# Mutations in a nanobody against Francisella tularensis ribonuclease P protein

The nanobody covered a surface of the Francisella tularensis ribonuclease P protein component where a helix and several strands presented hydrophobic side chains, bordered by basic residues and loops. Structures and binding effects were all computed, and none of the binders was made or assayed.

Target sequence: NILDKSEIQQAFDSVENKLRTLHFTFLLAKRNIKDPGLCVILTKKYIKKATKRNLCRRIIKESFLLHKDLLDHKSLIVLSKKT

Starting nanobody: QVQLVESGGGSVQAGGSLRLSCAASGNTDSIFLMGWFRQAPGKEREGVAALIWETGTPYYADSVKGRFTVSLDNAKNTVYLQMNSLKPEDTALYYCAASEIDYPGHPLFRWLYDYWGQGTQVTVSA

Folding the sequences together gives this model.
């Protein structure tokens, strides 16, 4: 369920919706298979400590796994942003 | 938080040139990408050119490469789009856009951009 490079490109090509929060932008894309996909892109420009980036990735991944049933045929792209 | 104002649109005959300007104000320190997009009637908004704010590194759509040049004047917080060898197919409403997302992988992808100007019309007659 973690997207590979070609799946990431397909997801960007198929984005249908966006949700902005204080720290992240979430892009929702259509996916051809039922099993949902995840891509997390966090940069050190906005989350400078690697330990915090790794914690965020872990929390996002665990929340994604807990709620997979809500994401049939979807890919989720999570991007960091300046607060 | 970021405000964008475009100018420089107008009408020109095919083969002519126009220069668009986009003045950025507000929290410009947060900008990672500046982009130019265009939308013709009945079509989706498409990316034309972009640059990385800090370095000026440019990116272009294949359809405009060699004809358009995007550039930055840091002193004026202003991005330019020099459009040469204009074709009727370039007729569109042109938008300036800014992104705070530090992701250069898809610089012409409209969903990365959250701040948009009102648009300036470019009309190229045969």

Numbering is sequential along each chain and follows no antibody scheme. Each round mutated the parent, the best nanobody up to that point.

## Round 1: H106V

H106 in CDR3 hydrogen-bonded to Q9 and rested against F12 on the target helix. The H106V substitution was predicted to be roughly neutral for affinity and was not kept. Valine retained only the F12 contact, suggesting that the histidine's hydrogen bond added little.

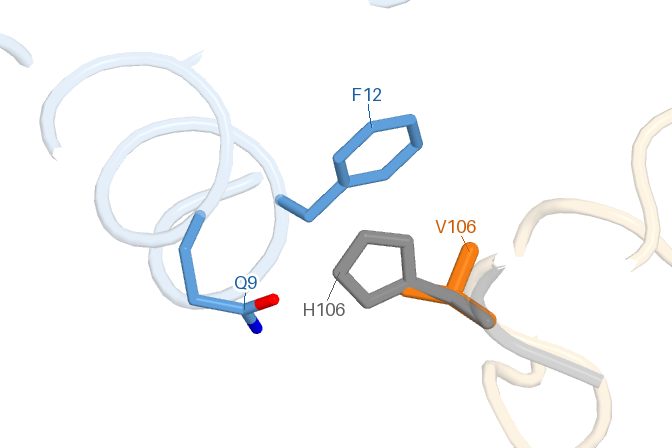
H106V beside target Q9 and F12, with the old side chain gray, the new one orange and target residues blue. The close-ups each come from a single predicted structure, whose polar contacts are dashed; only those that persist from model to model count as bonds in the text.

## Round 2: E100Q

E100 in CDR3 only grazed target Y46, K81 and K82. Predicted affinity following E100Q turned out higher, and the variant became the parent. Glutamine hydrogen-bonded to target K81 and paired its backbone with that of K82, which probably seated the loop better.

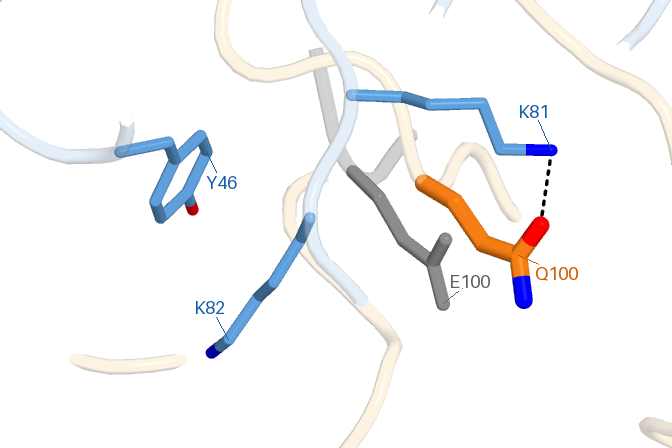
E100Q with target Y46, K81 and K82.

## Round 3: S30G and E54G

S30 in CDR1 brushed target K82, while E54 in CDR2 formed a salt bridge with target K45. Following S30G and E54G, the target was predicted to be bound less well than by the parent, which was retained. G30 stayed peripheral, and G54 made no lasting contact. The lost salt bridge was a plausible cause, although neither mutation was tried alone.

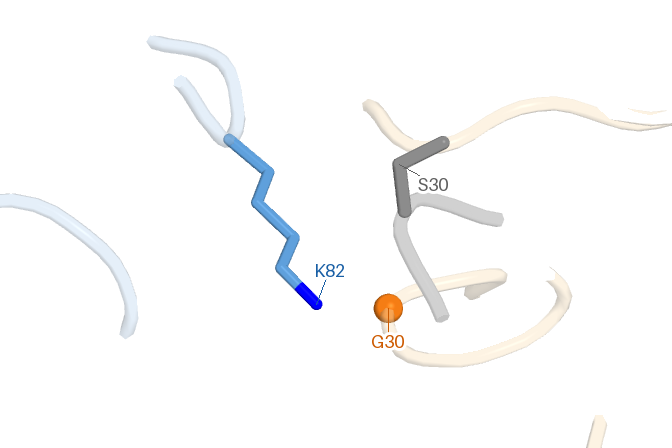
S30G with target K82.

## Round 4: F32Y

F32 in CDR1 made glancing contact with target K45 and Y46. One would expect the F32Y variant to bind about as tightly as the parent, and it was set aside. Tyrosine only skimmed target K45, and its hydroxyl apparently found no useful partner.

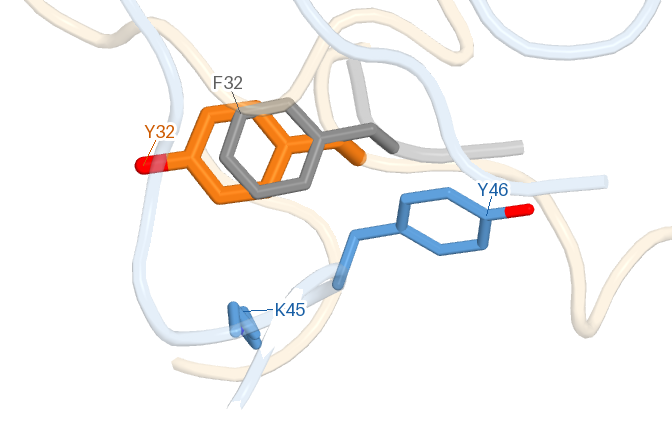
F32Y with target K45 and Y46.

## Round 5: I101L and Y113W

In CDR3, I101 lay against target strand residues T25 and L79, and Y113 made a backbone hydrogen bond to target K18. The binder with I101L and Y113W fell far below the parent in predicted binding and was dropped. It could not be placed reliably on the target, so contacts could not show whether altered branching or the larger ring was responsible.

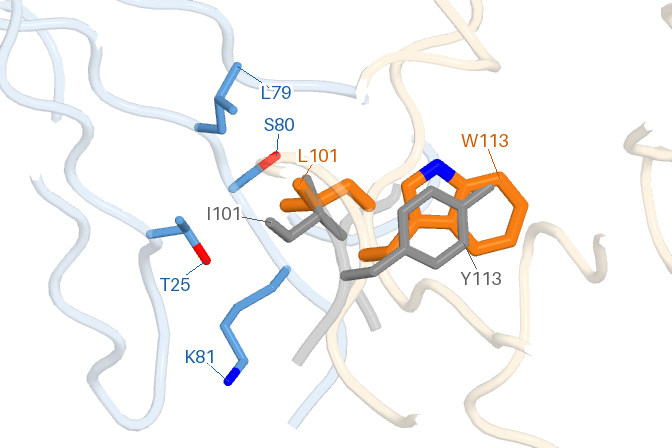
I101L and Y113W with target T25, L79, S80 and K81.

## Round 6: I31M and D102S

I31 in CDR1 lightly touched target K82. D102 in CDR3 hydrogen-bonded to target T43, leaned on T43 and Y46, and paired backbones with S80. Together, I31M and D102S were predicted to reduce affinity sharply and were discarded. No dependable binding geometry emerged, leaving the cause unresolved.

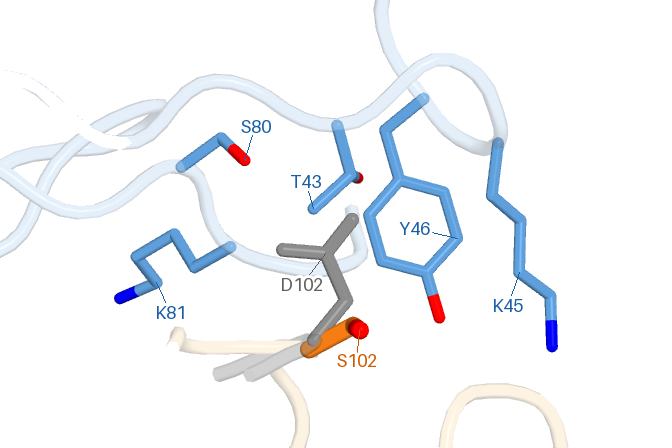
D102S, laid onto the parent's pose, with target T43, K45, Y46, S80 and K81.

## Round 7: I101V and D102V

I101 contacted target T25 and L79, while D102 engaged target T43, Y46 and the S80 backbone. Computed affinity following I101V and D102V was higher, and both were carried forward.

V101 kept the isoleucine's partners. V102 gave up the hydrogen bond to target T43 but preserved the other contacts and added packing against K81 and K82. Binder I31 also gained a backbone hydrogen bond to target K82. Valine favors an extended backbone and may have suited the nonpolar stems of these lysines, though the gain belonged to the pair.

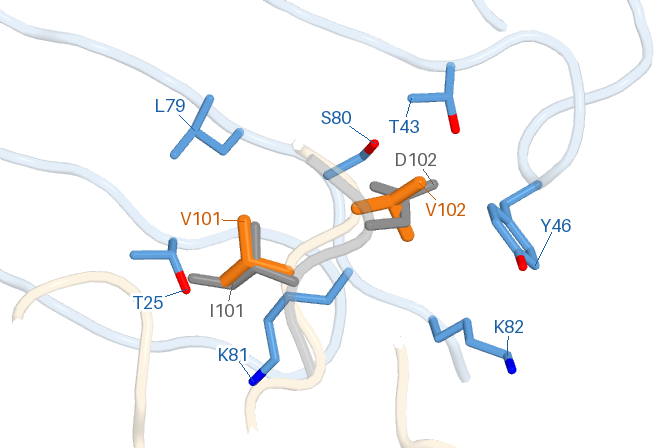
I101V and D102V with target T25, T43, Y46 and L79 through K82.

## Round 8: W111G

W111 in CDR3 spread across target V15, E16, N17 and K18, with a backbone hydrogen bond to K18. Following W111G, the target was predicted to be bound far more weakly, so tryptophan stayed. The variant had no well-defined placement, consistent with losing a broad packing surface or loosening the loop.

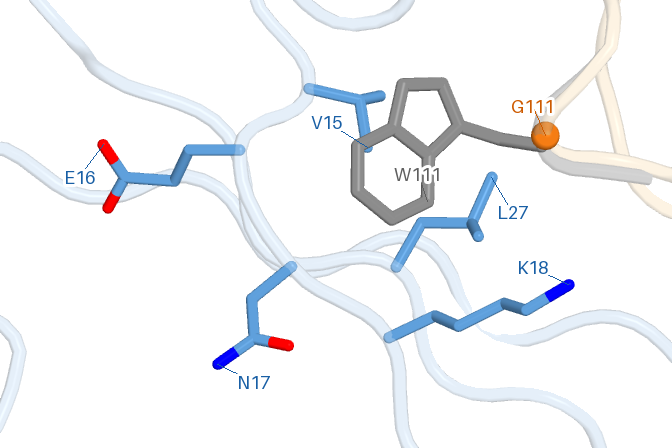
W111G, laid onto the parent's pose, with target V15 through K18 and L27.

## Round 9: S30A

S30 sat at the rim, just reaching target K82 and T83. The S30A variant was expected to bind about as tightly as the parent and was not adopted. Alanine made the same faint contacts, and a new hydrogen bond from binder Q100 to the target K82 backbone brought no evident benefit.

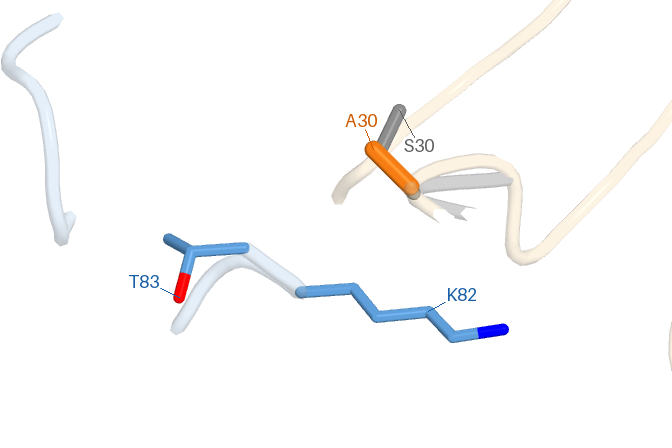
S30A with target K82 and T83.

## Round 10: Q100E and V102D

Q100 hydrogen-bonded to target K81 and the K82 backbone. V102 nestled among target T43, Y46, K81 and K82 and paired backbones with S80. The binder with Q100E and V102D was predicted to underperform the parent by a wide margin and was rejected. E100 formed a salt bridge with target K81, and D102 touched target T43, K45 and Y46, but the backbone pairing disappeared. Close fit seemed to matter more here than complementary charge.

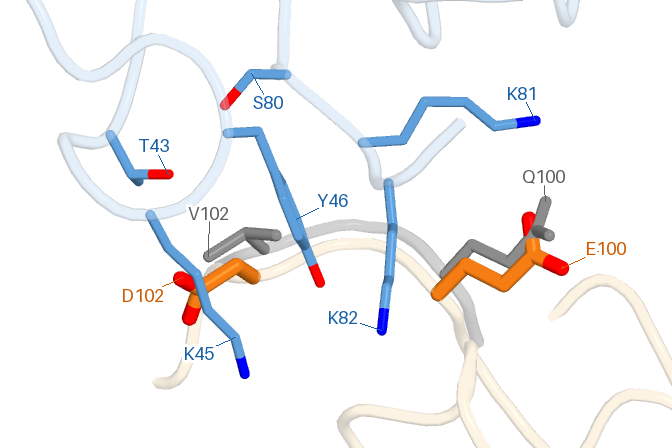
Q100E and V102D with target T43, K45, Y46, S80, K81 and K82.

## Round 11: D114E

D114 in CDR3 formed salt bridges with target K18 and R20. The D114E substitution greatly reduced modelled affinity and was not kept. Glutamate still lay against target R20 and made a backbone hydrogen bond to it, but its charge paired with K81 instead. The extra methylene probably carried the carboxylate beyond its original partners.

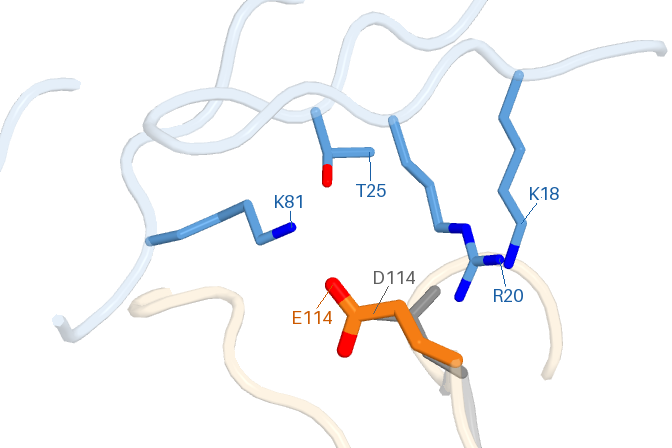
D114E with target K18, R20, T25 and K81.

## Round 12: Y103V

Y103 in CDR3 covered the hydrophobic target residues F12, I41 and L79. Predicted affinity following Y103V turned out much lower, and the parent stood. Valine made no persistent contact, apparently being too short to reach this patch. Binder V102 also lost its packing against target K81, although binder Q100 gained a hydrogen bond to the target K82 backbone.

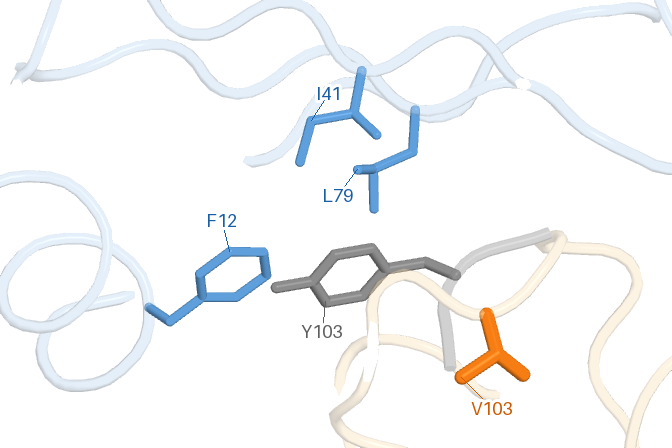
Y103V with target F12, I41 and L79.

## Round 13: W111E

W111 lay along target V15 through K18. Following W111E, the target was expected to be bound far less well than by the parent, which was retained. As with glycine, the complex could not be modelled with confidence. A negative charge near target K18 seemed no substitute for the indole's surface.

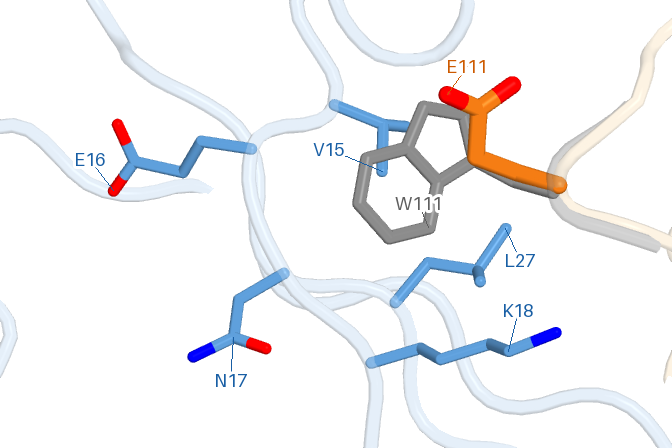
W111E, laid onto the parent's pose, with target V15 through K18 and L27.

## Round 14: Q100E and H106Y

Q100 engaged target K81 and the K82 backbone, while H106 contacted target Q9 and F12. One would expect the variant with Q100E and H106Y to bind about as tightly as the parent, and neither was adopted. Y106 kept only the contact with target F12. E100 formed a salt bridge with target K81 while retaining its packing and backbone pairing. Glutamate thus appeared tolerable alongside V102, pointing to V102D as the main liability in round 10, although H106Y could have masked a cost.

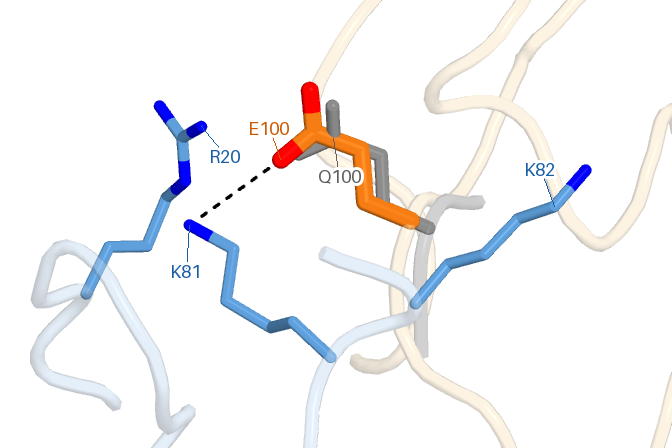
Q100E with target R20, K81 and K82.

## Round 15: H106R

H106 still hydrogen-bonded to target Q9 and rested on F12. The binder with H106R was predicted to outbind the parent and replaced it. Arginine made the same kinds of contact with the same partners, so these alone did not explain the gain. Its longer, flexible side chain may have reached them with better geometry.

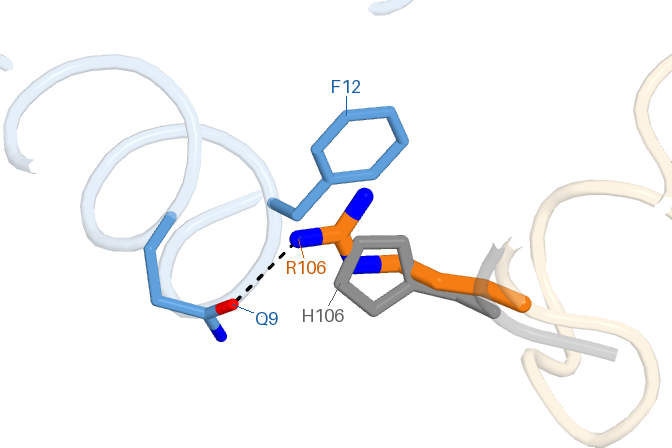
H106R with target Q9 and F12.

## Round 16: T55G and F109N

T55 in CDR2 had no consistent target contact, whereas F109 in CDR3 lay against target F12 and V15. Together, T55G and F109N were about neutral for predicted affinity and were not retained. G55 remained unengaged, and N109 hydrogen-bonded to the target F12 backbone. Binder R106 gained packing against target Q9, while binder E54 lost a hydrogen bond to target Y46. These changes may have balanced out.

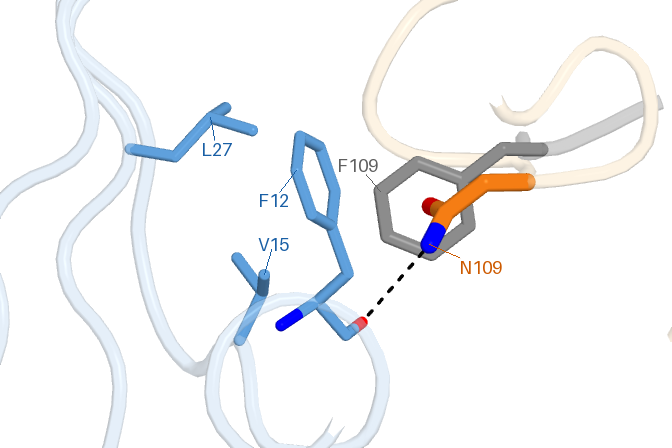
F109N with target F12, V15 and L27.

## Round 17: R106N

R106 spanned target Q9 and F12. Computed affinity following R106N was far lower, so arginine stayed. Asparagine held neither partner, and binder F109 lost target V15, although binder F32 gained contact with target K82. Every other residue tried at position 106 had touched target F12, suggesting that this small polar side chain failed to secure the loop against the helix.

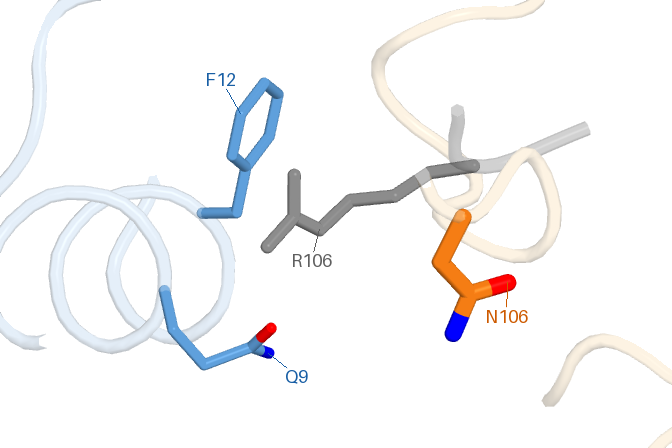
R106N with target Q9 and F12.

## Round 18: F32K and Y103F

F32 grazed target K82, and Y103 sat against target F12, I41 and L79. Following F32K and Y103F, the target was predicted to be bound much more weakly, and the parent was kept. The variant's placement was uncertain. Either a new positive charge near target lysines or loss of the tyrosine hydroxyl could have contributed.

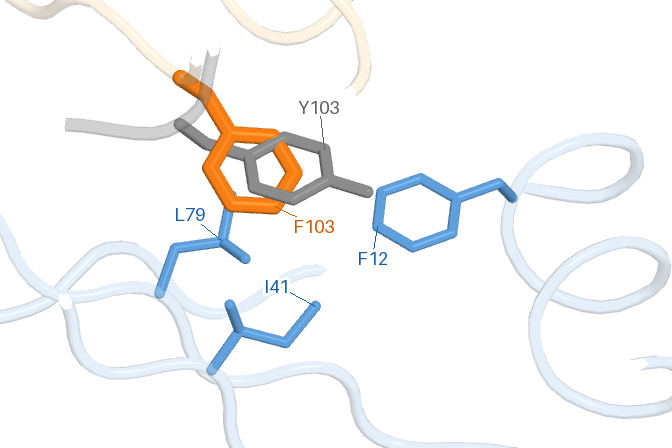
Y103F with target F12, I41 and L79.

## The design with E100Q, I101V, D102V and H106R

The best design came from round 15 and carried four mutations, all in CDR3. It was predicted to bind far better than the starting nanobody, with a confidently modelled interface.

Final nanobody: QVQLVESGGGSVQAGGSLRLSCAASGNTDSIFLMGWFRQAPGKEREGVAALIWETGTPYYADSVKGRFTVSLDNAKNTVYLQMNSLKPEDTALYYCAASQVVYPGRPLFRWLYDYWGQGTQVTVSA

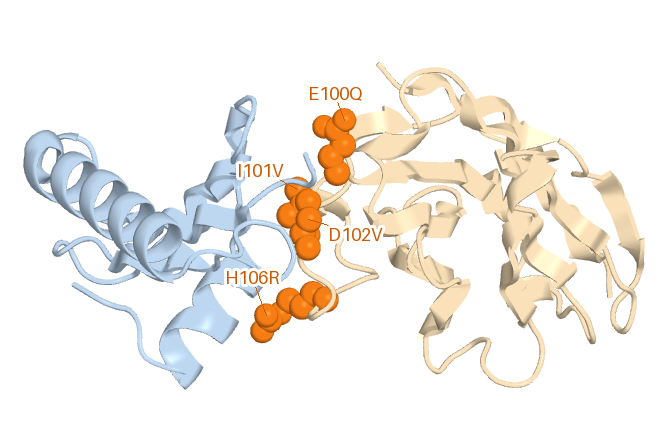
The final complex, with the target pale blue, the binder pale orange and side chains that differ from the start as orange spheres.

## What the predictions favored

CDR3 carried most of the interface. The predictions favored Q100 followed by compact, nonpolar V101 and V102, which covered target T25, L79, T43 and Y46 while the loop paired backbones with S80 and K82. They favored large aromatics at two binder positions: Y103 over target F12, I41 and L79, and W111 along target V15 through K18. Arginine served best at binder position 106, against target Q9 and F12, and the short acid D114 suited target K18 and R20. Binder E54 probably added support at target K45.

The changes to avoid were shrinking Y103 or W111, lengthening D114 and placing asparagine at 106. Aspartate and serine at 102 also accompanied large predicted losses, though only in paired mutations. Binder positions 30, 32, 55 and 109 tolerated some substitutions without gain. Despite the target's many lysines, added negative charge brought no predicted advantage, and preserving packing and backbone pairing appeared to matter more.